# Minibinder mutations against a molybdopterin synthase sulfur carrier subunit

The target was the molybdopterin synthase sulfur carrier subunit from unclassified Candidatus Bathyarchaeota.

Target sequence: MKVEVRVYAGLRRVLGGKNLIVKMEEGARVKDLVLKLGGKVEASGNLLLGGLRLAEASLIVLVNGRNINSLNGPDTVLREGDLVAFMPVTEGG

Starting minibinder: GISDEELRDFLRRVREKGSPELAARVRELEKRVEARAEDKALAKRYVRMYERNKPMYDGPEDQVYLMKGIAIQLLDEMEQ

Computed backbone of the complex, before any changes:
């Protein structure tokens, strides 16, 4: 299956583009996508991508406009044609 | 700080630029922030986060997507 990945701000440098099409195995999850993009999954289940952490609100991850925190988090299952957005935010306030 | 007008404008823009589902969630949020000072203060904190991050995003389209992403995070926190 294929998913569309959008990256924003400084992640564009890390991933080498604004929009990517990523081929995934059927049943792949958000954490599998993060690993394929060169990120990490911590023992806690937290996701790291480009030095940004999901749990510390420095990285917003949306699947089809829905925050994965209100889905299954890193275990959210991806489907053909899903749009996954990785949005860095600084905690400046 | 973030004024009441700035908060209302942020939420209006999310309704206008969002899906019907997102717009409906925002309408409920608007009622809550008018009724509860604590919810209003929380919402203003998220608007401040948007304003601080907006310059890091390339142009209006990306900034609208940031705005929607931050609004969704606020809604998730308030809706439990």
């Amino acid at each position: 299956m294929k998913v569309e990945v959008r990256v924003y701000a400084g992640l564009r440098r890390v991933l080498g583009g604004k929009n990517l099409i990523v081929k995934m195995e059927e049943g792949a999850r958000v954490k599998d996508l993060v690993l394929k993009l060169g990120g990490k999954v911590e023992a806690s289940g937290n996701l790291l991508l480009g030095g940004l952490r999901l749990a510390e609100a420095s990285l917003i991850v949306l699947v089809n406009g829905r925050n994965i925190n209100s889905l299954n988090g890193p275990d959210t299952v991806l489907r053909e044609g899903d749009l996954v957005a990785f949005m860095p935010v600084t905690e400046g306030g | 700080g973030i004024s009441d007008e700035e908060l209302r404008d942020f939420l209006r823009r999310v309704r206008e630029k969002g899906s019907p589902e997102l717009a409906a969630r925002v309408r409920e949020l608007e009622k809550r922030v008018e009724a509860r000072a604590e919810d209003k203060a929380l919402a203003k904190r998220y608007v401040r986060m948007y304003e601080r991050n907006k310059p890091m995003y390339d142009g209006p389209e990306d900034q609208v997507y940031l705005m929607k992403g931050i609004a969704i995070q606020l809604l998730d926190e308030m809706e439990q």

All structures and changes in binding described here were computed, and none was checked by experiment.

## 1. M49→Q

M49→Q was predicted to be harmless. In the binder's helix 3, methionine had only grazed target V89 and T90, whereas glutamine packed against V89. Elsewhere, binder R52 lost its hydrogen bond to the backbone of target G92. With no net gain, the starting design remained the parent.

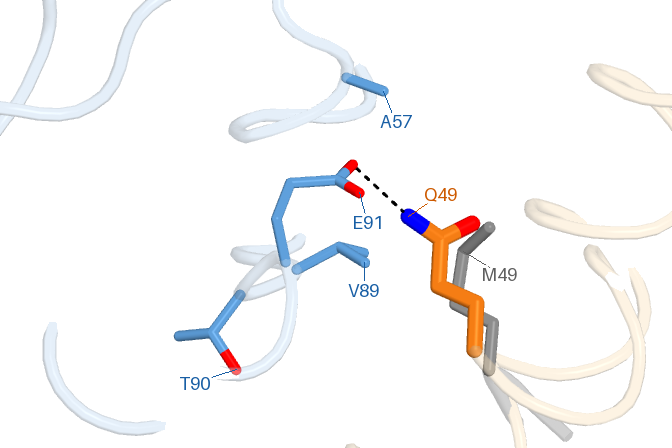
M49→Q near target V89, T90 and E91, with the old side chain in gray, the new one in orange and target residues in blue. Each close-up shows one of several predicted models, with close polar atoms joined by dashes; the text goes by what most predictions agree on, which may be fewer bonds.

## 2. D58→H

D58→H came out level with the parent in the prediction and was not kept. This loop aspartate had only brushed target R12, and histidine made no lasting contact, so there was probably little to lose.

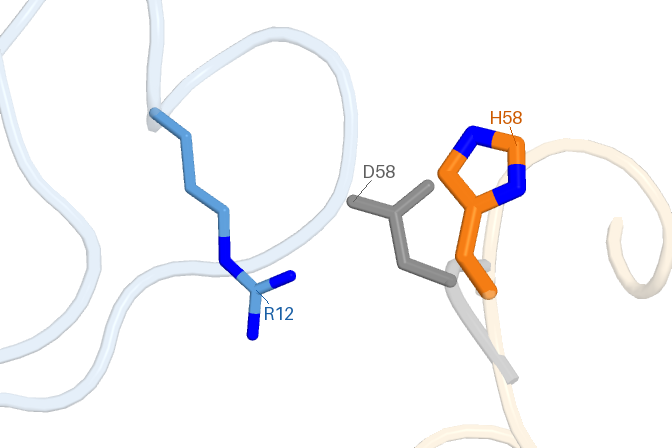
D58→H beside target R12.

## 3. D62→I

The D62→I mutant was predicted to bind more weakly. From helix 4, the aspartate had packed on target Y8 and formed a salt bridge with target R12. The mutant could not be placed reliably, but an uncharged isoleucine could not have supplied that salt bridge.

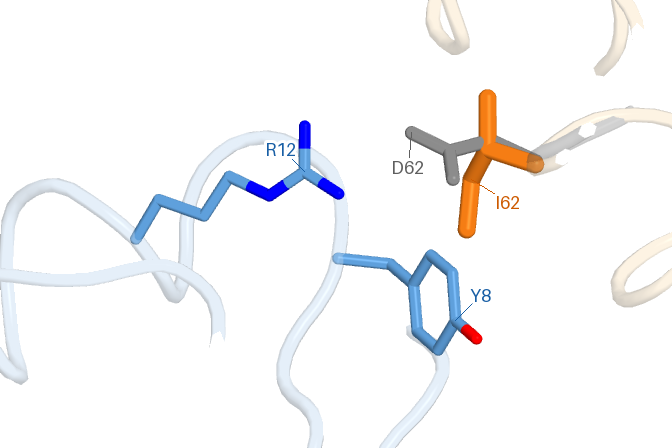
D62→I overlaid on the parent's pose, with target Y8 and R12.

## 4. L66→K

The predicted effect of L66→K was strongly negative. This helix 4 leucine had lain in light contact with target M87 and V89, and the mutant's binding mode was uncertain. Bringing a charge close to those hydrophobic side chains may have been costly.

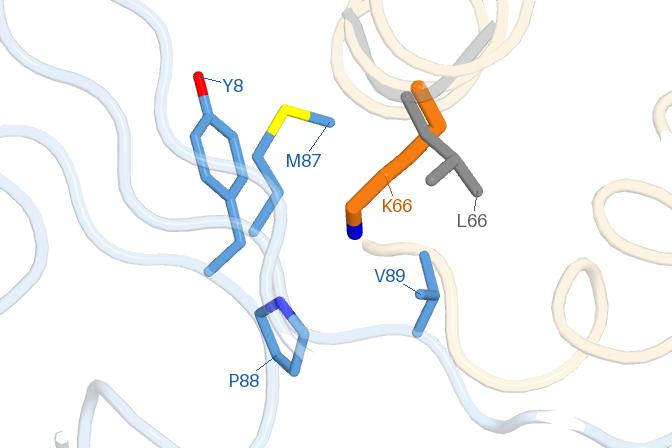
L66→K overlaid on the parent's pose, with target Y8, M87, P88 and V89.

## 5. G69→L

G69→L came out behind in the prediction. The glycine, in helix 4, had made only glancing contact with target I60 and L62. No dependable pose emerged with leucine, which may have been too large for the space between helix and target.

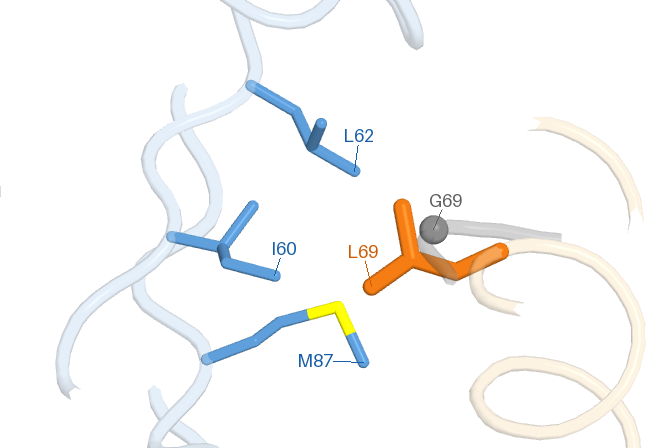
G69→L facing target I60, L62 and M87.

## 6. L66→E

L66→E was predicted to be very harmful. Glutamate replaced the leucine next to target M87 and V89, and the docking became uncertain. Since both charges fared badly here, the likely problem was the loss of a nonpolar side chain, whatever the sign of its replacement.

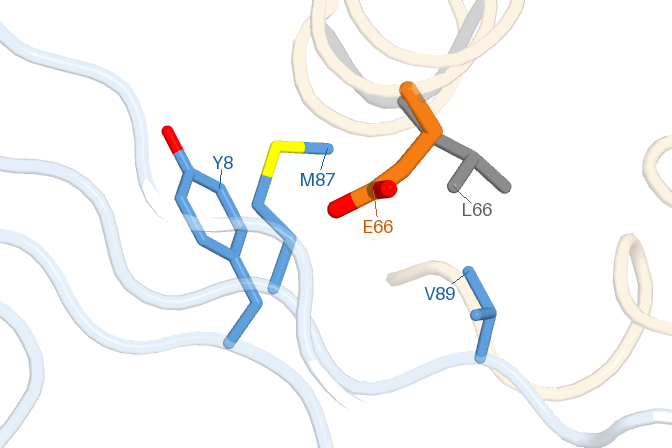
L66→E overlaid on the parent's pose, with target Y8, M87 and V89.

## 7. D62→E

With D62→E, the binder was predicted to bind more weakly, and it had no trustworthy pose. Glutamate preserved the charge but added a methylene. Together with the isoleucine result, this suggested that fitting against target Y8 while pairing with R12 required both aspartate's charge and its short reach.

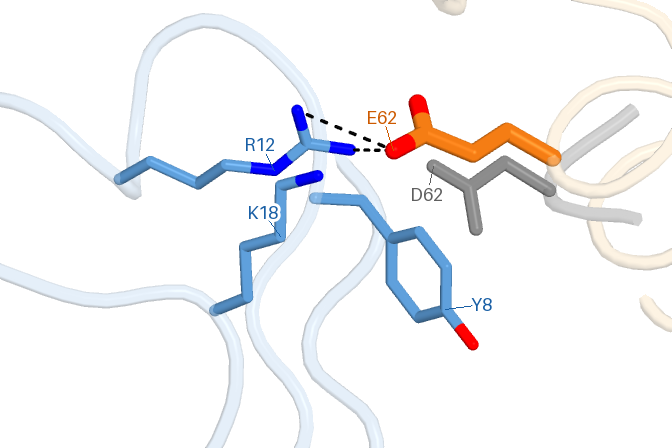
D62→E near target Y8, R12 and K18.

## 8. Y57→N

Y57→N came out far behind in the prediction. This loop tyrosine had packed against target Y8 and A9 and hydrogen-bonded to the backbone of P88. The mutant's placement was unresolved. Asparagine can form hydrogen bonds, but it probably lacked the length and broad surface to do either job.

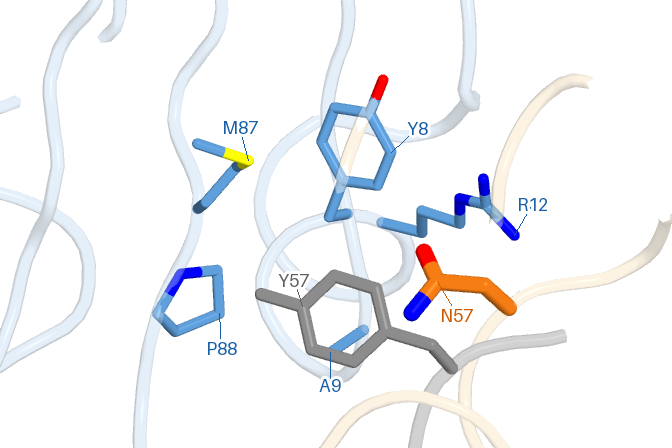
Y57→N among target Y8, A9, R12, M87 and P88.

## 9. G69→A

The G69→A mutant was predicted to bind more tightly and became the parent. Where glycine had skimmed target I60 and L62, alanine packed on target M87, although binder Q73 stopped packing on I60. A methyl group plausibly filled a gap too small for leucine, and alanine also favors a helix more than glycine does.

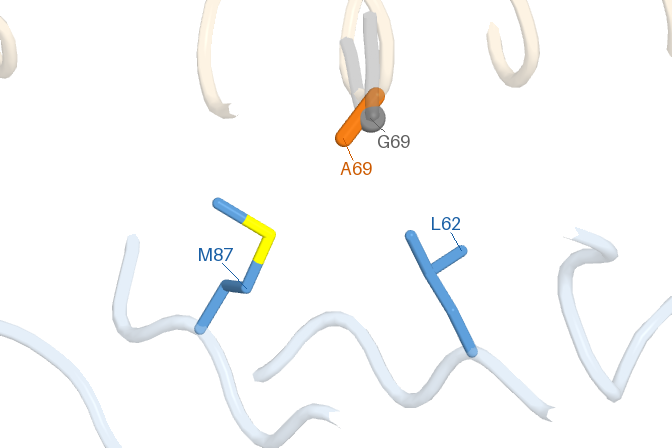
G69→A beside target L62 and M87.

## 10. Y57→N

In the new parent, Y57→N was again predicted to be very harmful. The tyrosine now packed on target M87 as well as Y8 and A9, and still bonded to the P88 backbone. Asparagine once more left the pose in doubt, so binder A69 did not appear to compensate for the missing ring.

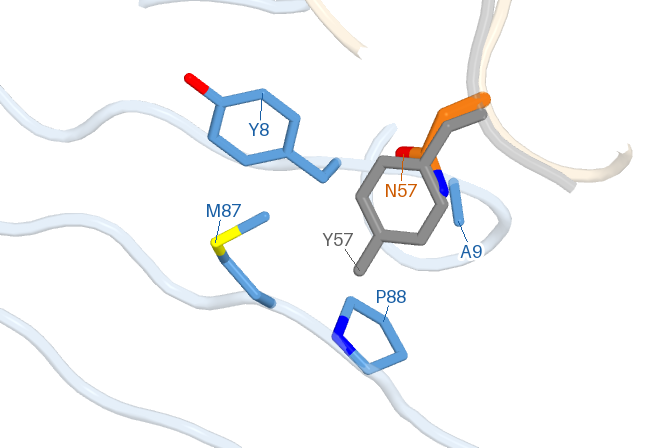
Y57→N among target Y8, A9, M87 and P88.

## 11. D58→Q

The predicted effect of D58→Q was negative. In this parent, the loop aspartate formed a salt bridge with target R12, while glutamine held no stable contact. The histidine swap had been tolerated when that bridge was absent, which suggested that the charge mattered once it was positioned to pair.

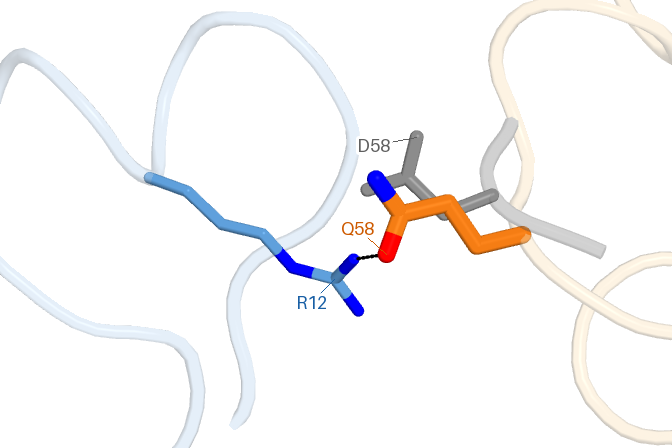
D58→Q beside target R12.

## 12. L66→M

L66→M was predicted to be harmless, and the parent stayed unchanged. Leucine and methionine both packed against target M87. Set against the lysine and glutamate mutants, this pointed to a need for hydrophobic character with some latitude in shape.

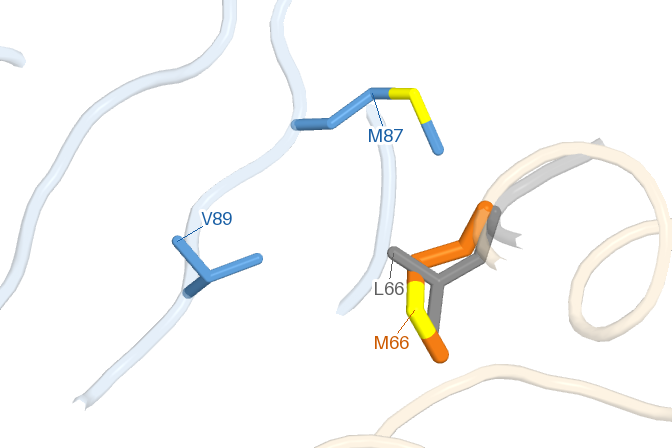
L66→M next to target M87 and V89.

## 13. A69→F

The A69→F mutant was predicted to bind much more weakly. Alanine had fitted against target M87, but phenylalanine gave no credible model of the complex. As with leucine, crowding was the likely cause, with the larger ring exacting a heavier penalty.

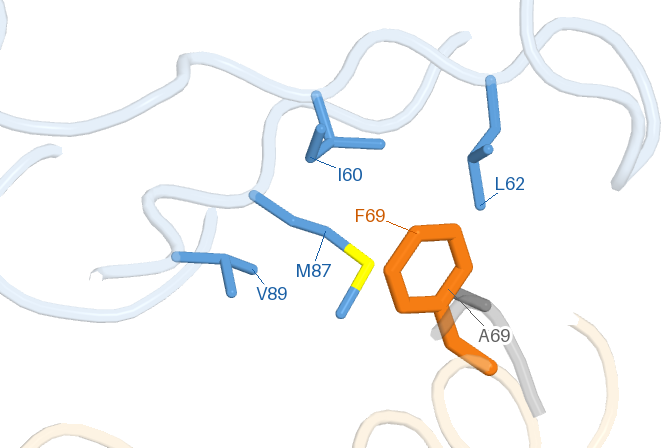
A69→F facing target I60, L62, M87 and V89.

## 14. Y65→D

Y65→D came out ahead in the prediction and was carried forward. The helix 4 tyrosine had packed on target Y8, L62 and M87. Aspartate retained only the packing on Y8, but added a hydrogen bond to it. That bond may have outweighed the lost hydrophobic surface, although the contacts alone did not settle why the smaller residue was preferred.

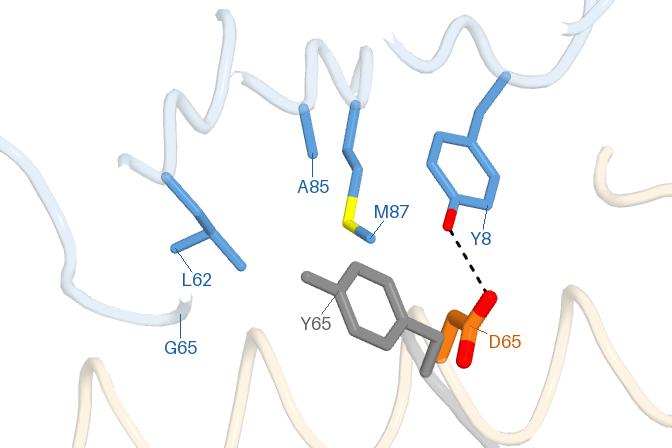
Y65→D near target Y8, L62, G65, A85 and M87.

## 15. Y57→A

Y57→A had a strongly negative predicted effect. Alanine kept neither the packing on target Y8, A9 and M87 nor the hydrogen bond to the P88 backbone. Binder M56 also came away from target T90. New packing by binder M49 on target V89 and binder Q73 on target I60 did not offset this, reinforcing the inference that the tyrosine was an anchor.

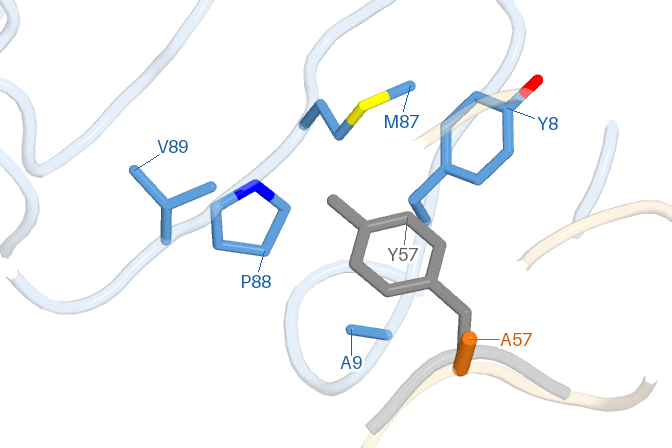
Y57→A among target Y8, A9, M87, P88 and V89.

## 16. Q73→V

Q73→V was predicted to be helpful, and this mutant became the parent. The helix 4 glutamine had only loosely met target I60 and N67, whereas valine packed on I60. A compact hydrophobic side chain probably suited that isoleucine better than a flexible amide did. The gain came even though binder M56 lost its packing on target T90.

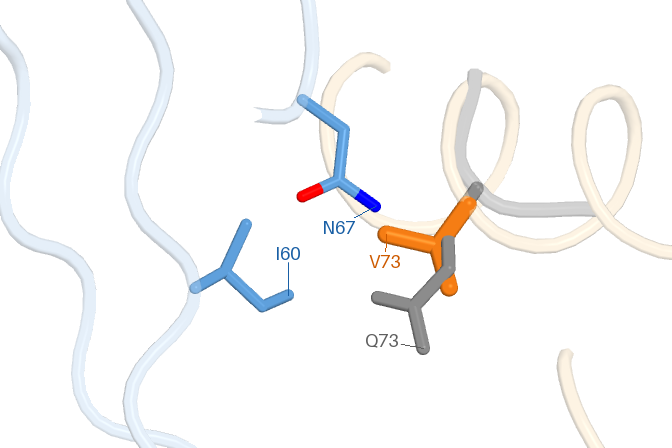
Q73→V near target I60 and N67.

## 17. V64→R

For V64→R, the predicted effect was neutral, and the mutation was not adopted. Neither valine nor arginine at this helix 4 position engaged the target consistently, which probably explained why so large a chemical change mattered so little.

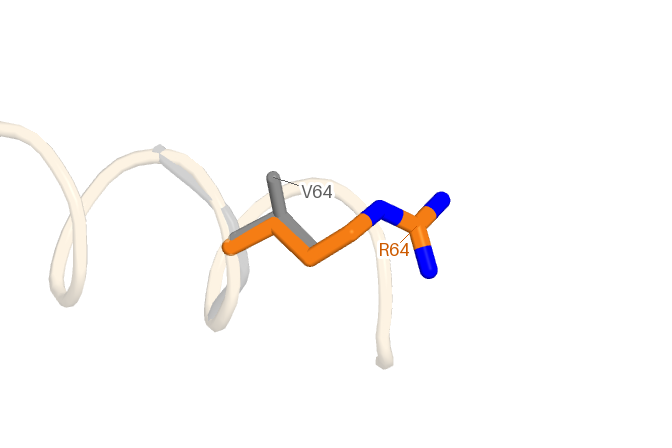
V64→R, with no target residue close enough to be drawn.

## 18. M49→Q

Tested in this parent, M49→Q was predicted to bind about as tightly as before, and methionine was retained. This time methionine packed on target V89 and glutamine only grazed it, the reverse of the first mutant. Neither shift changed the outcome, so this contact appeared to contribute little.

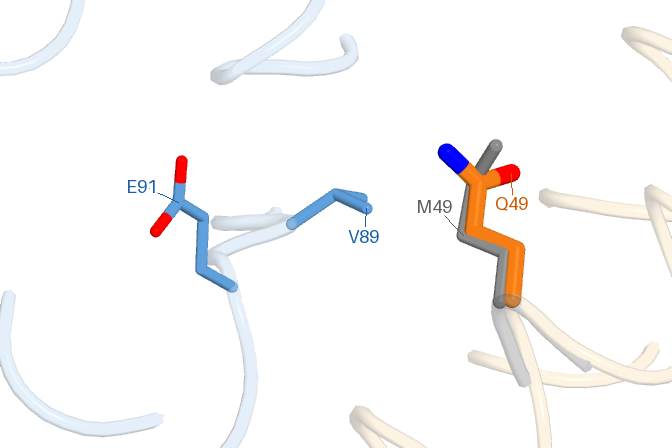
M49→Q near target V89 and E91.

## The resulting design

The best design combined Y65→D + G69→A + Q73→V. It was predicted to bind much more tightly than the starting design, and its interface was modelled with confidence.

Final sequence: GISDEELRDFLRRVREKGSPELAARVRELEKRVEARAEDKALAKRYVRMYERNKPMYDGPEDQVDLMKAIAIVLLDEMEQ

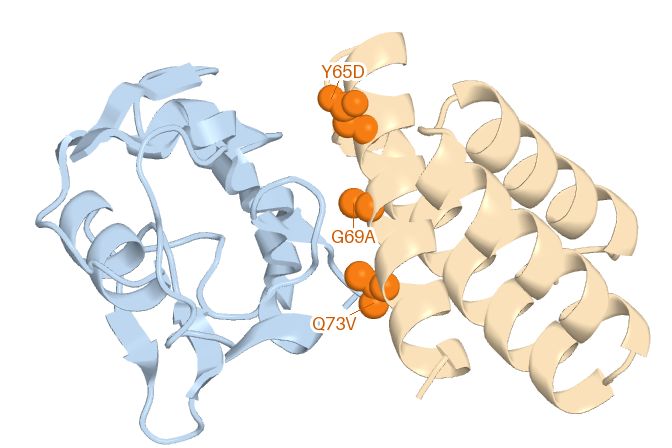
The final complex, with the target in pale blue, the binder in pale orange and side chains that differ from the start as orange spheres.

## What the predictions favored

The predictions favored tyrosine at binder position 57, packed against target Y8, A9 and M87 and hydrogen-bonded to the P88 backbone. Around it they favored aspartates: binder D58 and D62 paired with target R12, and binder D65 hydrogen-bonded to target Y8.

Along helix 4, the preference was for hydrophobic side chains of the proper size. Target M87 was best met by leucine or methionine at binder position 66 and alanine at 69, and target I60 by valine at 73.

The final model also had binder N53 packing on target V89 and bonding to the T90 backbone, and binder D76 hydrogen-bonding to target S70, but neither position was tested. Binder positions 49 and 64 tolerated the substitutions tried.

The changes to avoid, according to the predictions, were shrinking binder Y57, putting a charge at 66, adding bulk beyond alanine at 69, lengthening or neutralizing D62, and removing the charge of D58 once it was paired with target R12.